Researcher: This site mixes charged, polar and nonpolar side chains across strands and loops, so a binder has to fit its shape while compensating any polar group it shields from water. The target is a Tobe domain protein from Microscilla, possibly one domain of it, and the binder is a nanobody.

Target sequence: MNQLTGNITSINSQAHLSLVQVLVAQHTLQVLLIDTPQTAEYLQTGQNIELLFKETEVLLALAPLSGNISVPNQLPCTVQAIVEDTLLSKVSLDFAGYRITSVVTTPALQQMQLALGQQVVAMVKANEIMLAS

Starting nanobody: QVQLVESGGGLVQAGGSLRLSCAASGFPFSVWRMEWYRQAPGKEREGVAAISSDGHGTRYADSVKGRFTISRDNAKNTVYLQMNSLKPEDTAVYYCNVEIIESIDEDVDYWGQGTQVTVSA

Modeller: Every structure and binding effect here is predicted by computation, with nothing measured in a laboratory. Numbering runs sequentially along each chain and follows no antibody scheme.

Researcher: What does Ile104 to Trp do in the binder's CDR3?

Modeller: Predicted affinity stays about the same. Neither the starting design nor this variant can be placed reliably on the target, so there are no contacts to interpret. The start remains the running best.

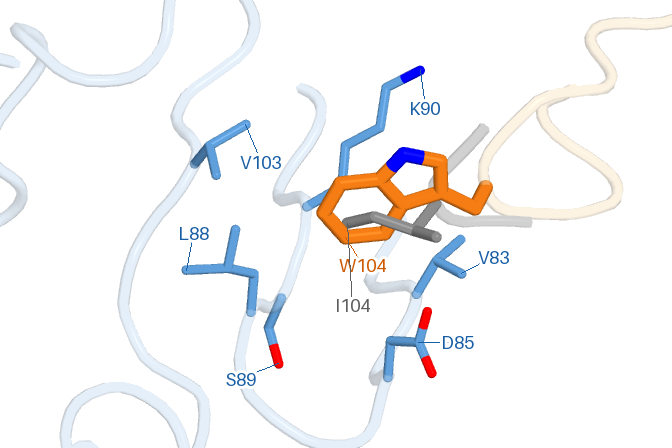
Ile104 to Trp, with the old side chain gray, the new one orange, and target residues including Asp85, Leu88 and Lys90 blue. The close-ups each come from a single predicted structure, whose polar contacts are dashed; the description keeps to bonds found in a majority of the models.

Researcher: And Ser52 to Thr, in CDR2?

Modeller: It comes out behind in the prediction. Threonine keeps the hydroxyl and adds a methyl group, but with the binding geometry uncertain, the cause is unclear.

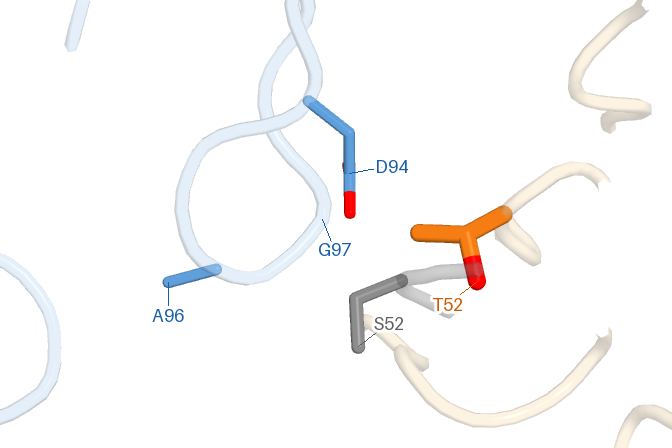
Ser52 to Thr, with target Asp94, Ala96 and Gly97.

Researcher: How about Ser103 to Glu, in CDR3?

Modeller: Predicted affinity decreases. The replacement adds length and negative charge, though there is still no dependable interface to explain the loss.

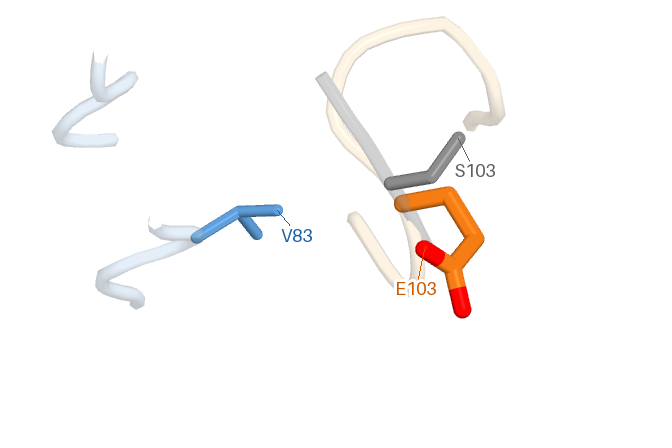
Ser103 to Glu, with target Val83.

Researcher: What happens with Ser53 to Asp, in CDR2?

Modeller: This variant also falls behind the start in the prediction. Its placement is unresolved, so the new carboxylate cannot be tied to any particular contact.

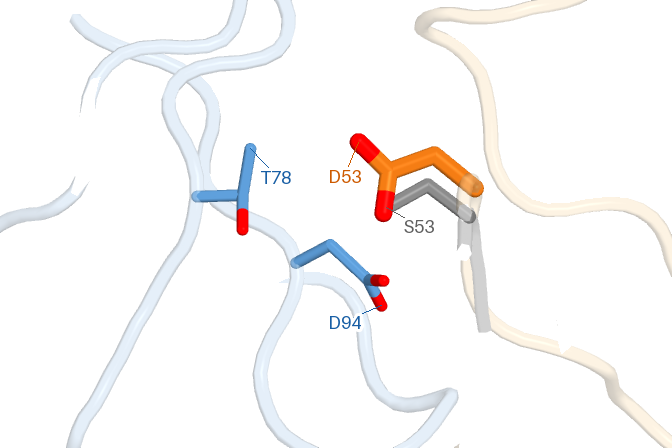
Ser53 to Asp, with target Thr78 and Asp94.

Researcher: What about Ile101 to Leu, in CDR3?

Modeller: It comes out far ahead in the prediction and becomes the running best. The nanobody now has a well-defined position, with Leu101 resting against target Val83, Lys90 and Ser92. Leucine is the same size as isoleucine but branches one carbon farther from the backbone. That shape probably fits better against the valine and the hydrocarbon stem of the lysine, or lets the loop settle differently.

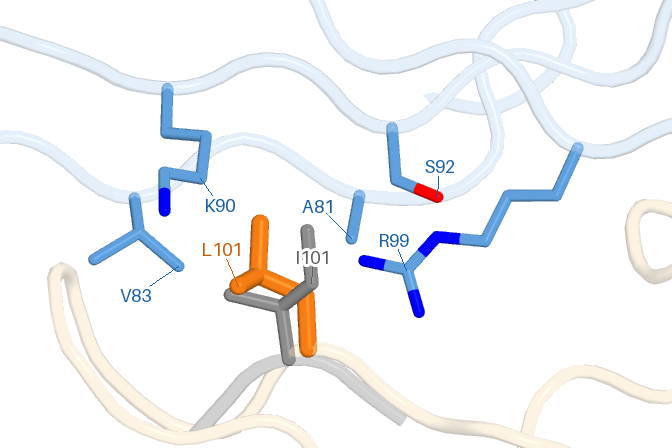
Ile101 to Leu, with target Val83, Lys90 and Ser92.

Researcher: With Leu101 carried forward, what does Ala50 to Gln do in CDR2?

Modeller: Predicted affinity decreases sharply. Ala50 only grazes target Gly97, and with glutamine the complex is no longer reliably defined. There may be too little room for a long polar side chain.

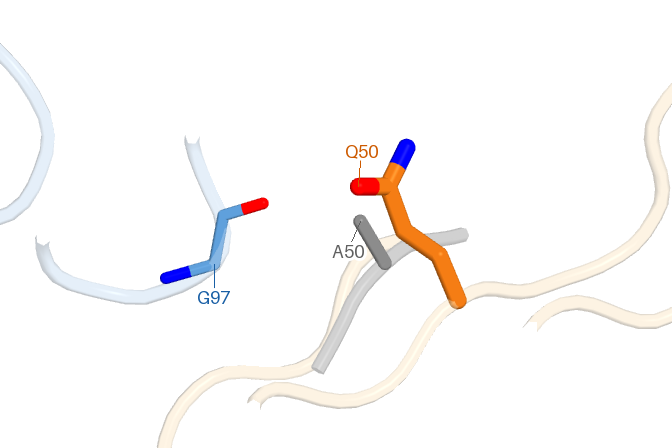
Ala50 to Gln, with target Gly97.

Researcher: And Leu101 to Gln?

Modeller: That lands far behind in the prediction. Leucine's fit against target Val83, Lys90 and Ser92 gives way to an uncertain arrangement. A neutral amide seems a poor substitute for nonpolar surface here.

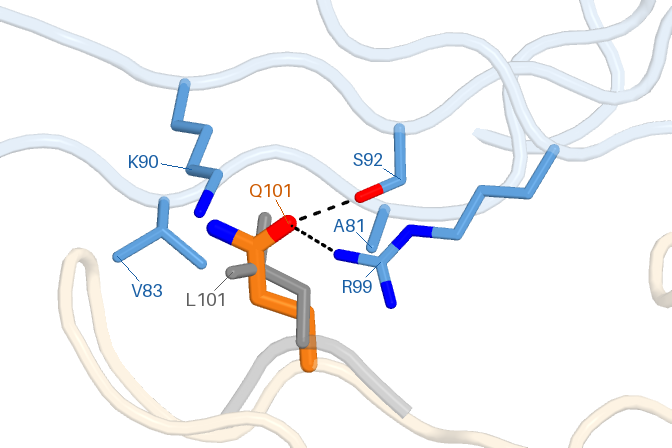
Leu101 to Gln, with target Val83, Lys90 and Ser92.

Researcher: How does Asp107 to Leu fare, in CDR3?

Modeller: Predicted affinity decreases. Leucine still lies against target Arg99 but cannot make aspartate's salt bridge to it. Binder Arg33 also loses its backbone hydrogen bond to target Gln80, and binder Ile104 its contact with target Asp85. The charge pair may help hold the wider interface in place.

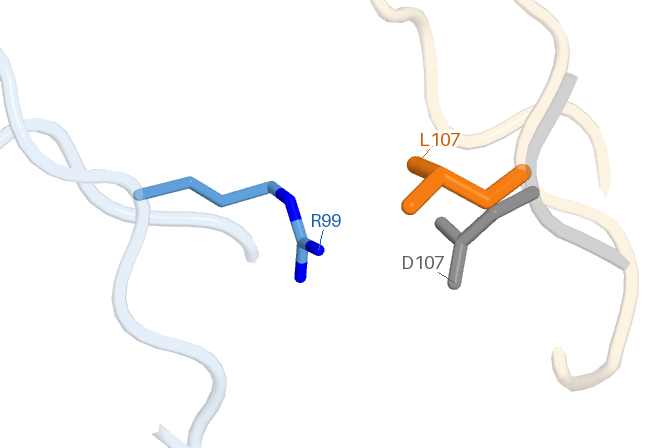
Asp107 to Leu, with target Arg99.

Researcher: What about Ala50 to Leu?

Modeller: The prediction puts it far behind. Where alanine brushes target Gly97, leucine leaves the binder without a reliable placement. Since polar glutamine does the same, size is a likelier problem than polarity.

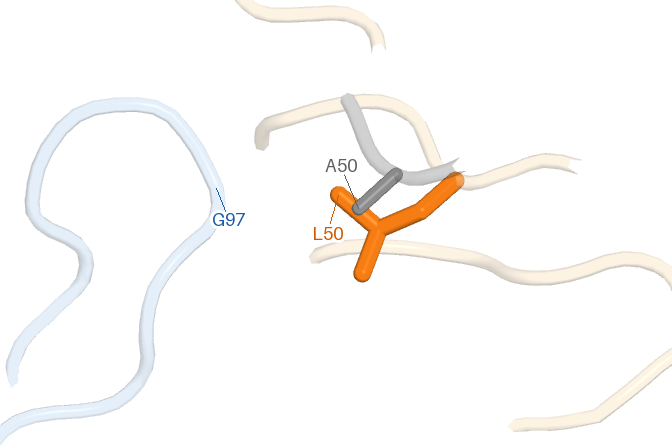
Ala50 to Leu, with target Gly97.

Researcher: What does Glu99 to Phe do, in the binder's CDR3?

Modeller: It brings a large decrease in predicted affinity. Binder Glu99 lies along target Arg99 and forms a salt bridge with it, whereas phenylalanine gives no trustworthy complex. Aromatic rings can stack on arginine, but that apparently cannot replace the charge pair here.

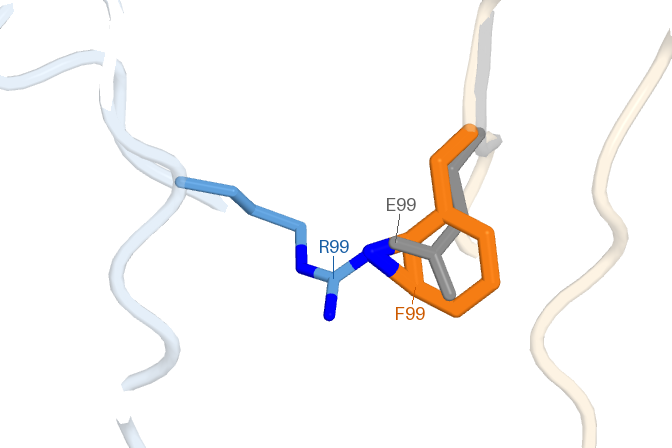
Glu99 to Phe, with target Arg99.

Researcher: And Glu99 to Pro?

Modeller: This too comes out far behind in the prediction, with no settled binding geometry. Proline restricts the backbone, which may add to the cost, but both replacements remove the carboxylate that meets target Arg99.

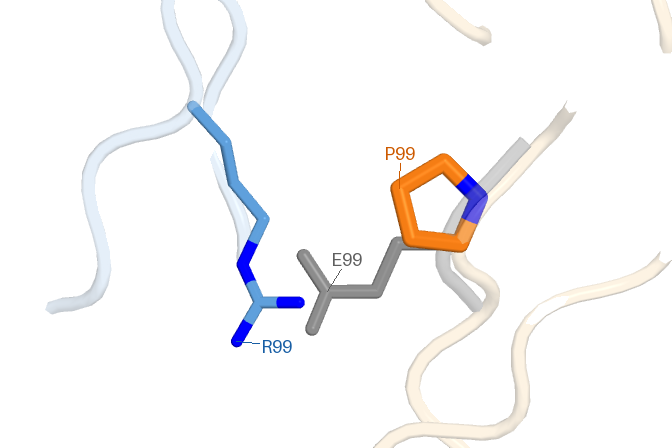
Glu99 to Pro, with target Arg99.

Researcher: How about Ile51 to Leu, in CDR2?

Modeller: The prediction is roughly level, so the running best keeps isoleucine. Either residue only skims target Gly97. Elsewhere, binder Ile104 gains contact with target Leu88, while binder Trp32 loses its hydrogen bond to the target's Gln80 backbone and Leu101 loses contact with target Ser92. These shifts may offset one another.

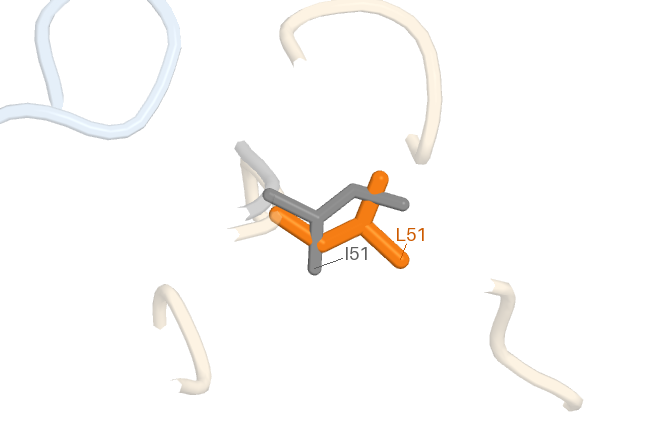
Ile51 to Leu, with no target residue near enough to be drawn.

Researcher: What happens with Ser103 to Asp?

Modeller: Predicted affinity is essentially unchanged, and serine stays. Both side chains make only marginal contact with target Val83, which suggests that this position contributes little directly.

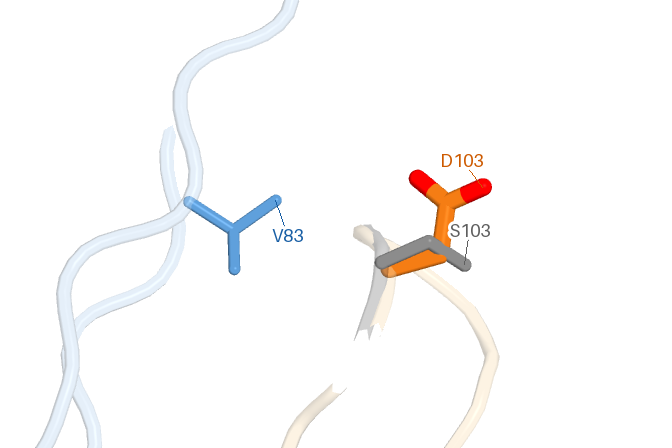
Ser103 to Asp, with target Val83.

Researcher: And Ser53 to His?

Modeller: Predicted affinity increases, making this the running best. Serine hydrogen-bonds to target Asp94 through both side chain and backbone. Histidine preserves those links and also reaches target Thr78, resting against it and forming a hydrogen bond. The gain plausibly comes from a ring that offers both polar atoms and a broader surface. The acidic Asp94 might also explain the earlier result with aspartate here, through charge repulsion.

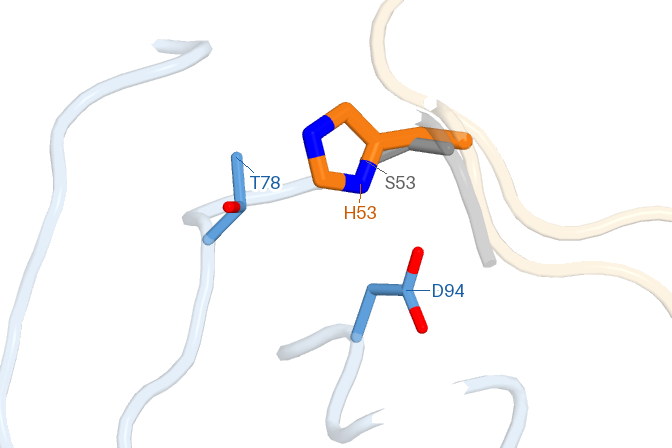
Ser53 to His, with target Thr78 and Asp94.

Researcher: With Leu101 and His53 in place, what does Ala50 to Val do?

Modeller: It comes out ahead in the prediction and joins the running best. Alanine's glancing contact with target Gly97 becomes a close fit. Glycine has no side chain, so a compact nonpolar group can sit against its backbone. Valine seems to fill a gap that the longer glutamine and leucine overrun, although those variants lack His53.

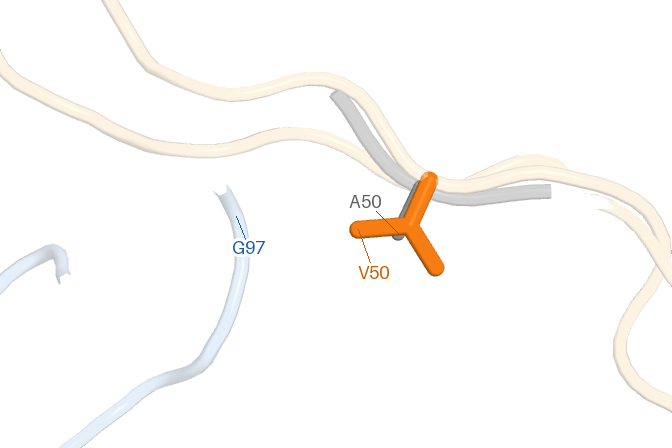
Ala50 to Val, with target Gly97.

Researcher: How does Leu101 to Asp fare on that design?

Modeller: Predicted affinity decreases. Aspartate keeps contact with target Lys90, forms salt bridges with it and target Arg99, and hydrogen-bonds to target Ser92, but loses leucine's contact with target Val83. Elsewhere, binder Pro28 meets target Leu116, and target Lys90 gains a backbone hydrogen bond with binder Ser103 and a salt bridge with binder Asp107. Presumably these additions do not repay the lost nonpolar contact and the cost of stripping water from a charge.

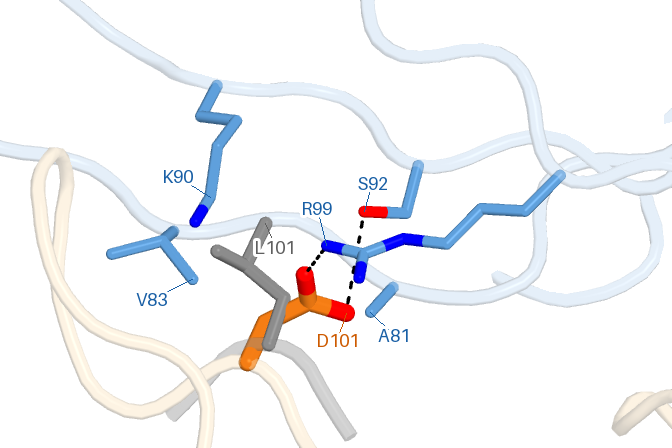
Leu101 to Asp, with target Val83, Lys90, Ser92 and Arg99.

Researcher: What about Ser52 to Lys?

Modeller: It falls far behind in the prediction. Serine sits against target Ala96, and with lysine the binder's position becomes uncertain. Together with the threonine result, this suggests a tight space suited to a small residue.

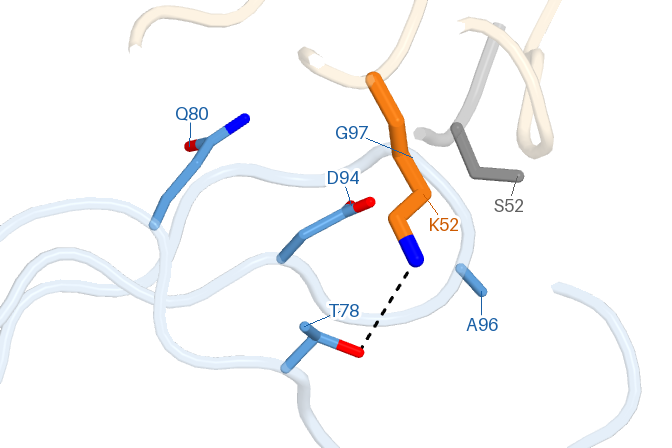
Ser52 to Lys, with target Asp94, Ala96 and Gly97.

Researcher: And Val31 to Leu, in CDR1?

Modeller: The variant comes out behind in the prediction. Valine's contact with target Gly117 is exchanged for leucine's with target Leu116 and a backbone hydrogen bond to target Gln80. Binder Arg59 also gains a hydrogen bond to the target's Gly97 backbone. However, binder Trp32 and Arg33 both lose their hydrogen bonds to Gln80, so the longer side chain may push CDR1 out of a better arrangement.

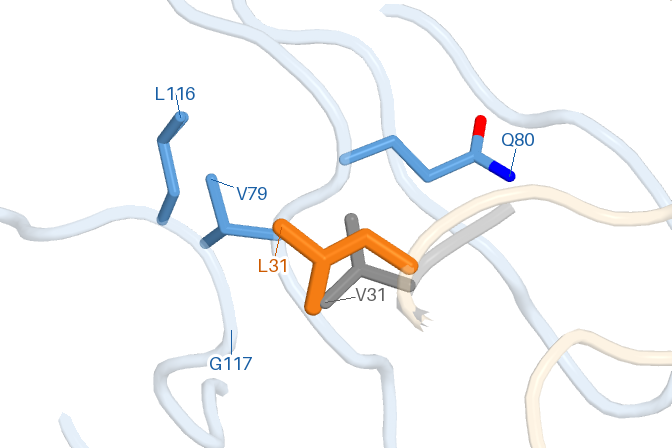
Val31 to Leu, with target Gln80, Leu116 and Gly117.

Researcher: Which design is best overall?

Modeller: The one combining Ile101 to Leu, Ser53 to His and Ala50 to Val. It comes out far ahead of the start in the prediction, and its interface is modelled with confidence.

Final nanobody: QVQLVESGGGLVQAGGSLRLSCAASGFPFSVWRMEWYRQAPGKEREGVAVISHDGHGTRYADSVKGRFTISRDNAKNTVYLQMNSLKPEDTAVYYCNVEILESIDEDVDYWGQGTQVTVSA

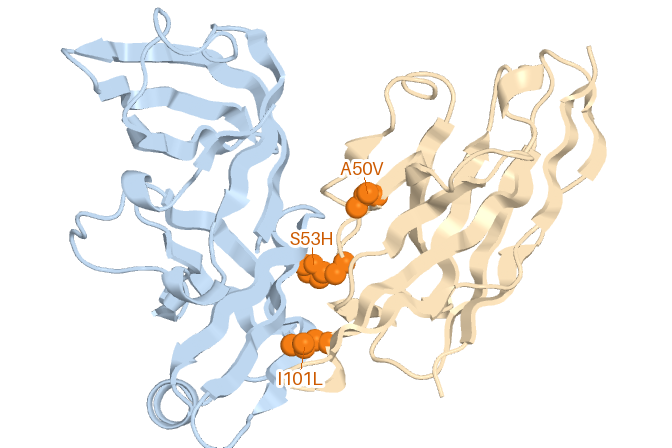
The final complex, with the target pale blue, the binder pale orange and the side chains that differ from the start as orange spheres.

Researcher: So what does this target want from a binder?

Modeller: In CDR3, the predictions favor leucine at 101, against target Val83, Lys90 and Ser92, and acidic residues at 99 and 107 to pair with target Arg99. In CDR2, they favor compact valine at 50 against target Gly97, small serine at 52 beside target Ala96, and histidine at 53 spanning target Thr78 and Asp94. In CDR1, they prefer valine to leucine at 31, with binder Trp32 and Arg33 hydrogen-bonded to target Gln80. Binder Ile104 also covers target Asp85, Ser89 and Lys90, though its side-chain preference remains unclear.

The predictions argue against long side chains at binder positions 50 and 52, removing either acidic partner of target Arg99, and isoleucine, glutamine or aspartate at 101. At that position, they favor a well-shaped nonpolar side chain even over one that adds salt bridges.